# A helical minibinder on a Ditrysia odorant binding protein

The surface covered by the binder was a mostly helical face of an odorant binding protein from Ditrysia, the group containing most moths and butterflies. Leucine and methionine side chains formed a nonpolar patch there, bordered by lysines and small polar residues. The 65-residue binder lay across it with its second and third helices.

Target sequence: MTRQQLKNSGKLMKKSCMPKNDVTEDDVGQIEQGKFLENRNVMCYIACIYTMTQVVKNNKLSYDAVIKQVDVMFPAEMRDAVKAAATYCKDVAKKYKDLCEASYWTAKCMYDFDAVNFVFP

Starting binder: SIEKLFRIGKRLGPIAREAVDAQEAEIRNAPNLNEEKLREYEEDLYDFVEFQAHRHGGLEALLAQ

In silico complex, binder last:
Amino acid sequence: MTRQQLKNSGKLMKKSCMPKNDVTEDDVGQIEQGKFLENRNVMCYIACIYTMTQVVKNNKLSYDAVIKQVDVMFPAEMRDAVKAAATYCKDVAKKYKDLCEASYWTAKCMYDFDAVNFVFP
Amino acid sequence: SIEKLFRIGKRLGPIAREAVDAQEAEIRNAPNLNEEKLREYEEDLYDFVEFQAHRHGGLEALLAQ
């Protein structure tokens, strides 16, 4: 997919995940710019996005699924950078039983690792 | 056609259907819907459905049915 197609896809995921998790644009609209509110509804919003991108298996983040989905979702020029961030952050989810917390801290880790290549709706 | 995209997207599982239903509701309730805005909605829907369809043989195959 192109960068624009990835952004366009994200609009539908956001429209679904925002009302499910009781969040506003103010709560989640700047995650891509590094605004990670430590609010459970925001954490579950992030988990909802990851569920819609097919990287959640058996209610857990799957590193193998993430690597597979990067090749499907991202432009070729971004794939190595996004995979590097995912690999760096692959053990973060293991610290949490809760999918919302696991998703939040994994996303934040990937942003902190490479903010330029972090894309999130 | 946007109607065909709605039909295909609704068949790609409950998660995909939920997002497609939300887009359909937004279009139905949109104030000031013009040709440019409708095209933007359709492009967004196309890209989402194409992404979801990759595990179902791809969107082009589904459109040919």

All structures were computed, and every effect on binding is an estimate from those models that no experiment has tested. Each variant was built on the best design so far, the incumbent, and compared with it. Swaps always refer to binder residues.

## Helix 3 and the polar border

Incorporating Asp47→Glu in helix 3 was predicted to reduce affinity. Asp47 had hydrogen-bonded to the target's Gln5 and Asn8 and made a backbone hydrogen bond with Ser9. Glutamate touched the same residues but kept only the bond to Gln5, and the binder's Phe48 and Glu50 also lost hydrogen bonds. The extra methylene probably disturbed a closely spaced polar network.

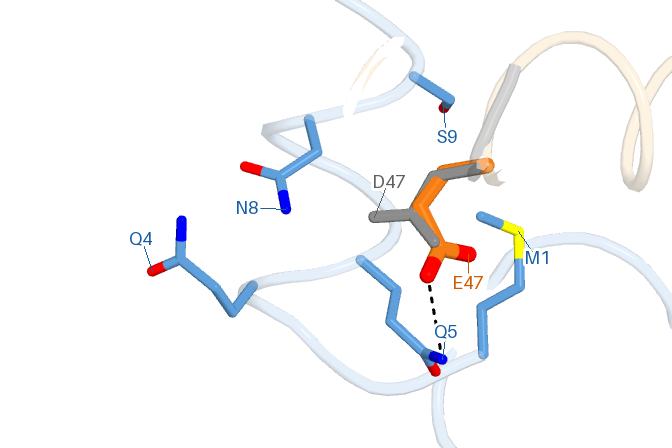
Asp47→Glu near the target's Gln5, Asn8 and Ser9, with the old side chain gray, the new one orange and target residues blue. Throughout, dashed lines are the polar contacts of just the one model drawn; the text follows the consensus of the predictions, so the two can differ.

Given Asp44→Gln, a turn earlier, the binder was expected to bind worse. Glutamine still rested against the target's Asn8 and Lys11, but traded the salt bridge to Lys11 for a hydrogen bond to Lys15. A neutral amide seemed a poor substitute for a carboxylate beside these lysines, and the starting design remained the incumbent.

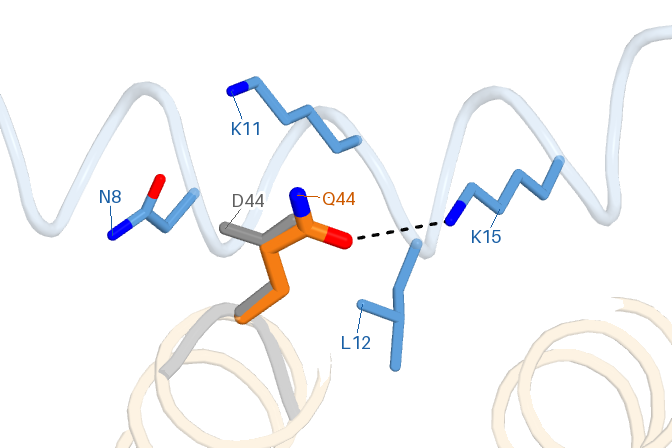
Asp44→Gln with the target's Asn8, Lys11 and Lys15.

## Helix 2 along Leu12 and the lysines

The modeling suggested that Ala19→Trp with Arg55→Tyr greatly loosened binding. Ala19, in helix 2, had sat against the target's Leu12, and Arg55, in helix 3, against the target's Gln54. The variant could not be placed reliably, so its contacts were unknown. An indole may have been too large for the alanine's space, though the tyrosine could also have contributed.

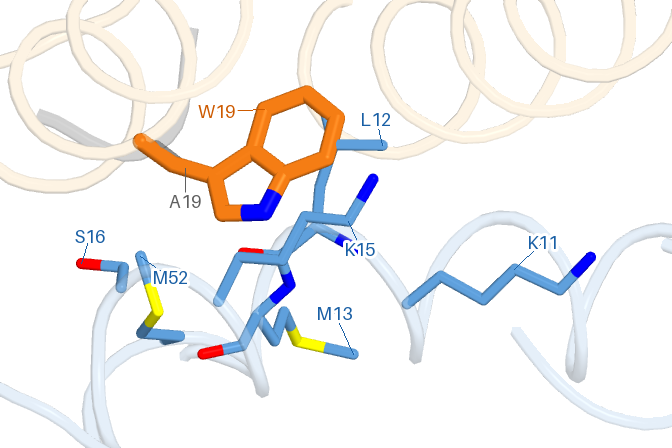
Ala19→Trp near the target's Leu12, Met13 and Met52, with the variant laid onto the earlier design's pose.

The variant with Glu18→Asp and Glu26→Asp was predicted to gain affinity. Both shorter acids kept their salt bridges, position 18 to the target's Lys20 and position 26 to Lys15. Position 18 no longer packed against Lys20, while the binder's Phe51 picked up the target's Met13. Aspartate has less flexibility to lose on pairing, which may have helped, but neither swap was tested alone. Both were carried forward.

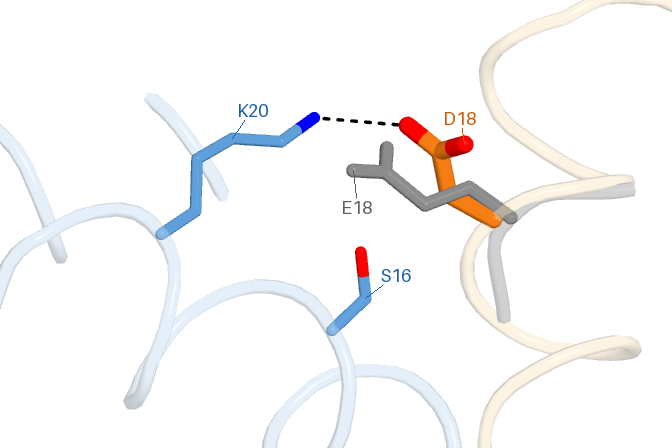
Glu18→Asp beside the target's Ser16 and Lys20.

Incorporating Ile15→Val and Ala19→Leu was predicted to reduce affinity sharply. Valine kept isoleucine's contact with the target's Met52, and leucine reached beyond Leu12 to Met13, Ser16 and Met52. However, the binder's Asp18 lost its salt bridge to the target's Lys20, and Ala22 and Asp26 stopped packing against Lys15. The added bulk at 19 may have pushed helix 2 away from the lysines.

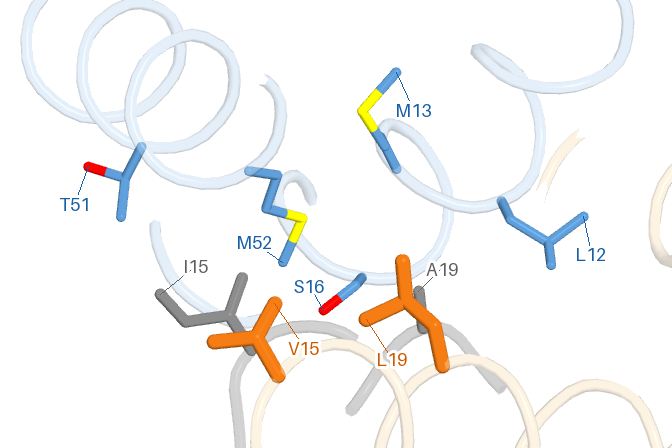
Ala19→Leu and Ile15→Val among the target's Leu12, Met13, Ser16 and Met52.

With Ala19→Ile and Glu50→Arg, the binder was expected to bind far worse. Isoleucine added contacts with the target's Met13 and Met52, but the Asp18 salt bridge and Ala22 packing again disappeared. In helix 3, Glu50 had hydrogen-bonded to the target's Gln5, whereas arginine found no lasting partner, and Asp47 also lost its bond to Gln5. The repeated losses along helix 2 pointed to crowding at 19, without clearing the arginine.

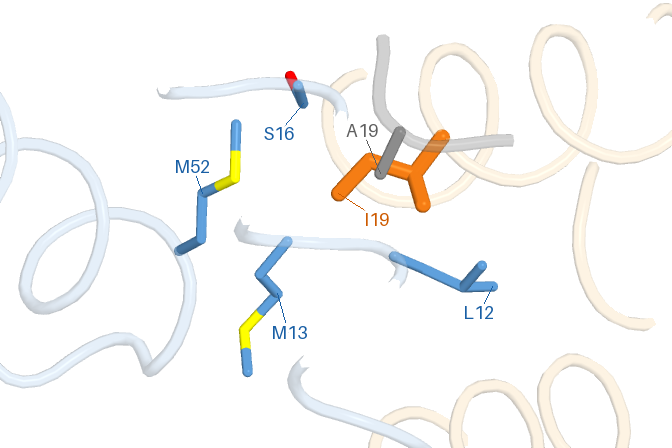
Ala19→Ile against the target's Leu12, Met13 and Met52.

The modeled complex suggested that Asp26→Gln loosened binding. Glutamine still lay against the target's Lys15, but a hydrogen bond replaced the salt bridge. Further away, the binder's Glu40 gained a salt bridge to the target's Lys11, while Asp47 and Phe48 lost backbone hydrogen bonds with Ser9. Since either acid at 26 had paired with Lys15, the missing charge was a likely cause. The incumbent kept its aspartate.

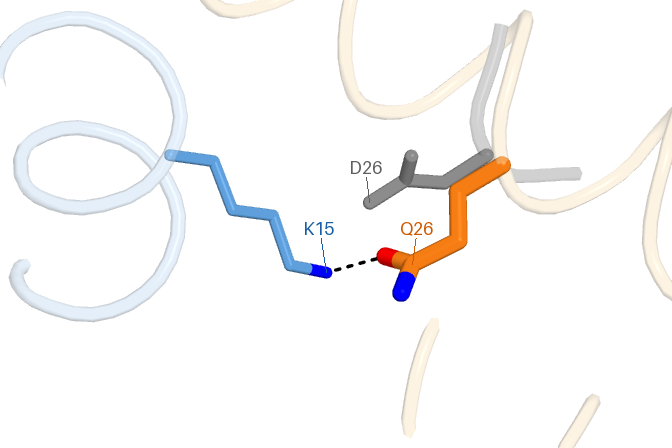
Asp26→Gln beside the target's Lys15.

## Around the target's Met52

The variant with Gln52→Met and His54→Gln, late in helix 3, was predicted to gain affinity. The binder's Gln52 had hydrogen-bonded to the target's Gln54 and to the backbone of the target's Met52, and the new methionine only grazed those residues. Glutamine at 54 touched the target's Val72, as histidine had, and Asp47 lost its bond to Gln5. These contacts did not explain the gain. Both swaps entered the incumbent.

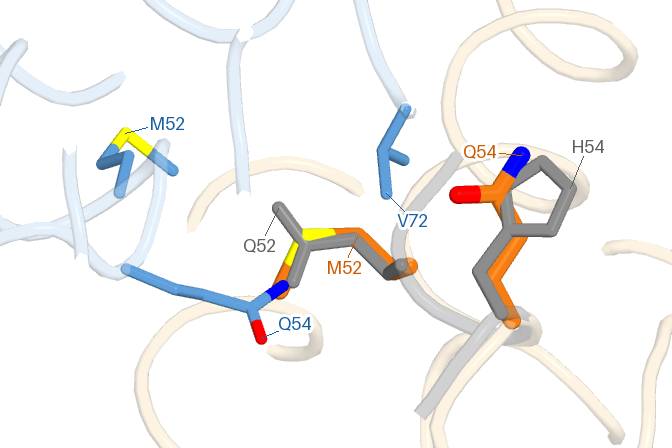
Gln52→Met and His54→Gln near the target's Met52, Gln54 and Val72.

Incorporating Ile15→Asp in helix 2 was predicted to boost affinity. Isoleucine had only packed against the target's Met52. Aspartate kept that contact and added a salt bridge to Lys20, which the binder's Asp18 already engaged. The new charge pairing apparently outweighed the loss of some Asp26 packing and of Phe48's backbone hydrogen bond with the target's Ser9. This variant became the incumbent.

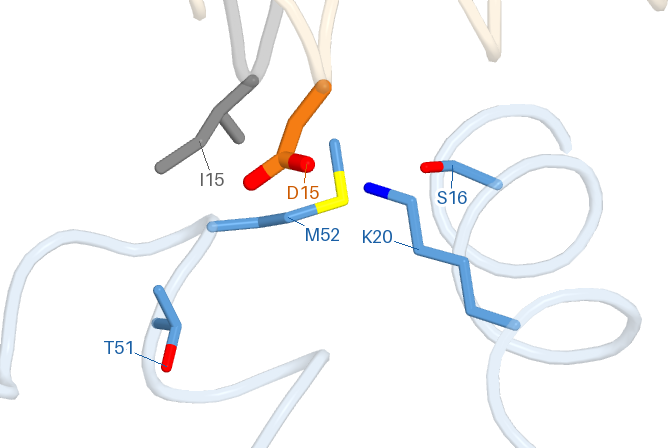
Ile15→Asp with the target's Lys20 and Met52.

## The middle of helix 3

Given Leu45→Tyr and Asp47→Arg, the binder was expected to bind far worse. Leu45 had only brushed the target's Leu12, while Asp47 had hydrogen-bonded with Asn8 and Ser9. No dependable binding arrangement emerged. A long cation plausibly could not fill the short acid's role, but the tyrosine's share was unknown.

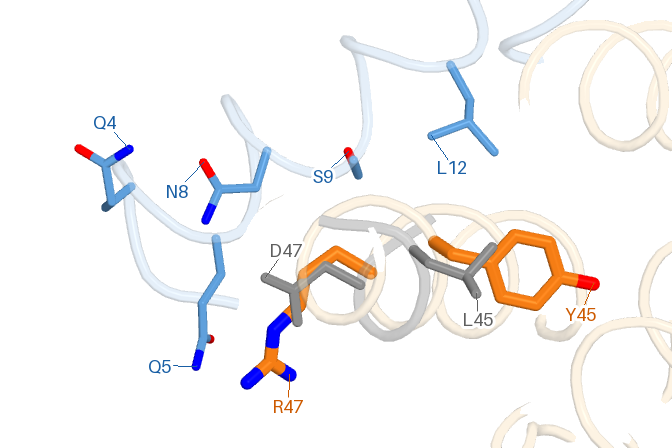
Asp47→Arg and Leu45→Tyr near the target's Gln5, Asn8, Ser9 and Leu12.

The modeled complex suggested that Asp47→Thr with Phe51→Leu greatly loosened binding. Threonine touched the target's Gln5 and hydrogen-bonded to the Ser9 backbone, but lost Asn8. Phe51 had spread across the target's Met1, Met13, Thr53 and Met73, whereas leucine reached only Met73. Both polar and nonpolar contacts had thinned, and this variant alone could not separate their costs.

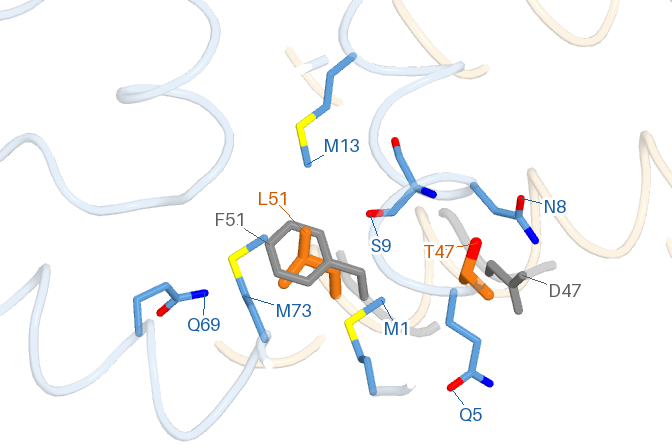
Phe51→Leu and Asp47→Thr with the target's Met1, Asn8, Ser9, Met13 and Met73.

The variant with Asp44→Glu and Phe51→Leu was predicted to keep about the incumbent's affinity. Glutamate preserved the salt bridge to the target's Lys11 and the packing against Asn8. This time leucine touched both Met1 and Met73 of the target. Unless glutamate masked a cost, the smaller hydrophobe was tolerable, which cast suspicion on threonine in the preceding variant. Neither swap was retained.

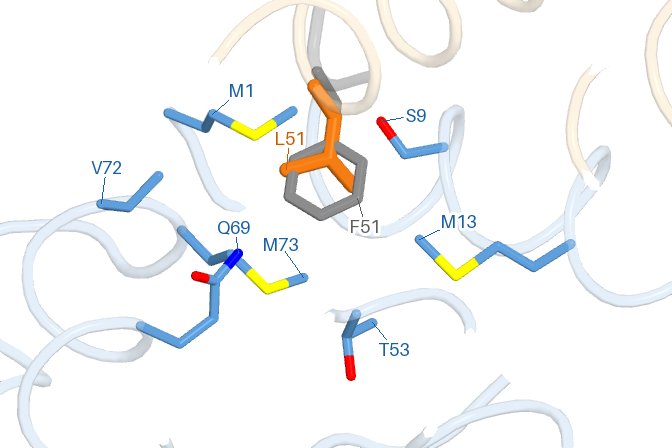
Phe51→Leu among the target's Met1, Met13, Thr53 and Met73.

## Both helices around Leu12 and Asn8

Incorporating Ala19→Glu was predicted to reduce affinity sharply. Where alanine had rested on the target's Leu12, the model now gave no trustworthy placement of the binder. This swap stood alone, so the loss belonged to position 19. Acids had suited the lysine border, but here a larger, charged group probably had to squeeze against a nonpolar surface.

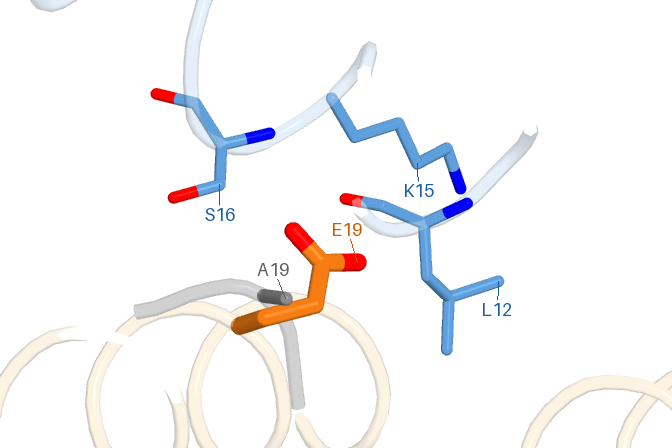
Ala19→Glu near the target's Leu12, Lys15 and Ser16.

With Asp44→Phe and Gln54→Arg, the binder was expected to bind far worse. Phenylalanine lay against the target's Asn8 and Lys11 but could form no salt bridge. Glutamine at 54 had only skimmed the target's Val72, whereas arginine packed against Met1 and Val72 and hydrogen-bonded to the Val72 backbone. The binder's Arg55 lost its hydrogen bond to the target's Gln54. The missing acid echoed Asp44→Gln, although either swap could have contributed.

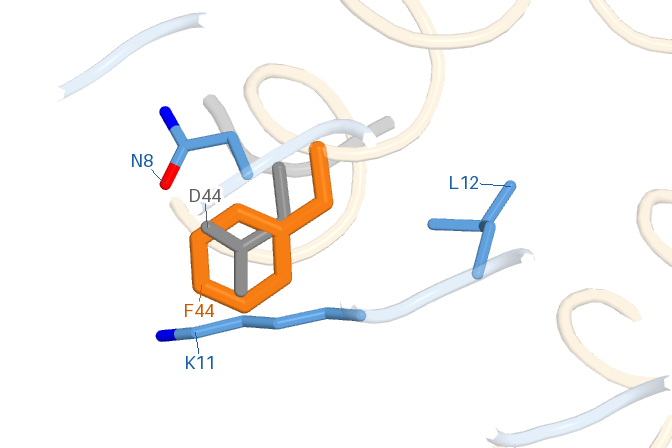
Asp44→Phe against the target's Asn8 and Lys11.

The modeled complex suggested that Ala19→Pro with Gln23→Met greatly loosened binding. Proline touched the target's Ser16 and Met52 as well as Leu12. Methionine kept glutamine's contact with Leu12 but not its hydrogen bond to Lys15. The binder's Asp15 also lost its salt bridge, and Phe48 left the target's Met52. Proline, which lacks a backbone amide hydrogen, may have distorted helix 2 as well as crowding the site.

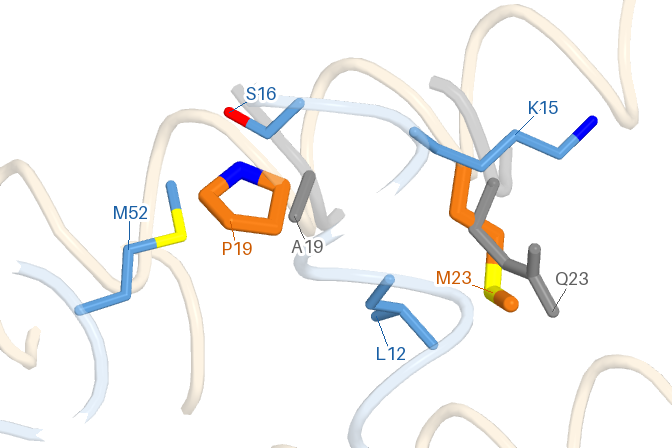
Ala19→Pro and Gln23→Met with the target's Leu12, Lys15, Ser16 and Met52.

The variant with Gln23→Ser and Glu43→Arg was predicted to lose affinity. Serine still touched the target's Leu12 but made no hydrogen bond to Lys15. Glu43, in helix 3, had been at the fringe of the target's Asn8, and arginine packed against that residue while bringing positive charge close to Lys11. The lost bond and the repulsion were both plausible costs.

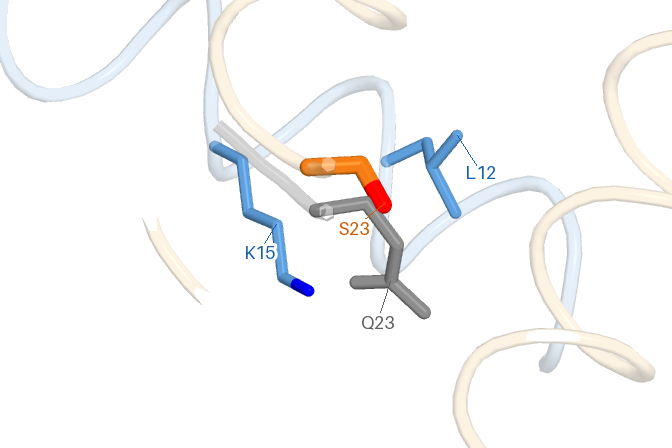
Gln23→Ser beside the target's Leu12 and Lys15.

Incorporating Glu50→Ser was predicted to leave affinity about the same. By this stage Glu50 made only glancing contact with the target's Gln5, and serine made no persistent contact, so there was apparently little to lose. The incumbent stood.

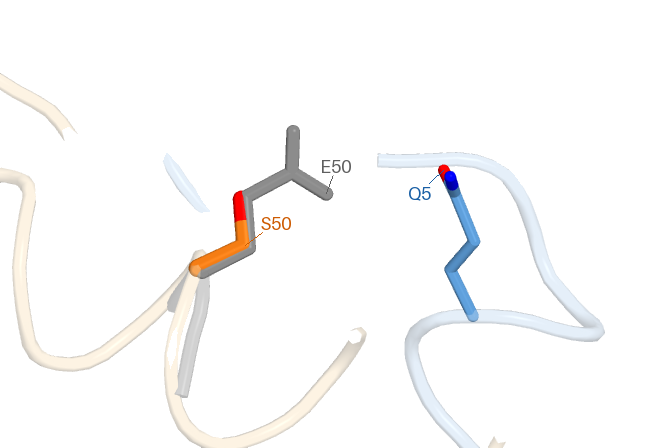
Glu50→Ser near the target's Gln5.

## The interface as a whole

The best design carried Ile15→Asp, Glu18→Asp, Glu26→Asp, Gln52→Met and His54→Gln. It was predicted to bind far better than the starting design, and its interface was modeled with confidence.

Final binder: SIEKLFRIGKRLGPDARDAVDAQEADIRNAPNLNEEKLREYEEDLYDFVEFMAQRHGGLEALLAQ

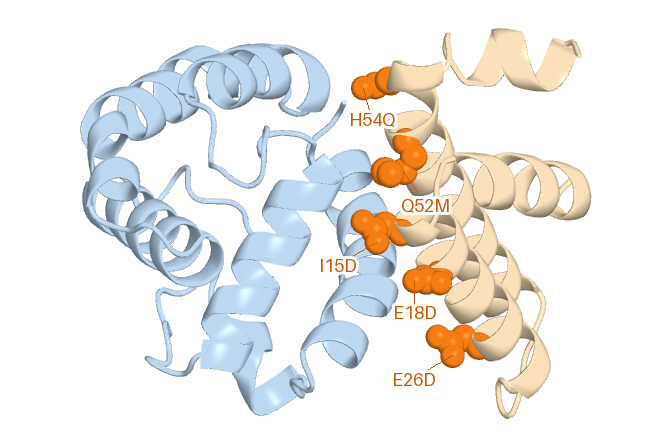
The final complex, with the target pale blue, the binder pale orange and side chains that differ from the start as orange spheres.

The predictions favored acids facing the target's lysines: binder Asp15 and Asp18 at Lys20, Asp26 at Lys15, and Asp44, or probably glutamate, at Lys11. At the target's Gln5, Asn8 and Ser9 they favored the short Asp47, where even glutamate fell short. Gln23 supplied a hydrogen bond to Lys15 that looked worth keeping, though it was never changed alone.

Over the nonpolar patch, the models favored a small Ala19 against the target's Leu12. The binder's Phe48, never varied, covered the target's Leu12, Met13 and Met52, and Phe51 lay among Met1, Met13, Thr53 and Met73, where leucine could apparently also serve. Position 50 accepted serine, and the binder's Met52 and Gln54 were favored as a pair for no clear reason.

The predictions argued against bulk, charge or proline at 19, against neutralizing the acids at 26 and 44, and, less certainly, against positive charge near the target's Lys11. Extra nonpolar contact did not appear to pay when it came with the loss of salt bridges to the lysines.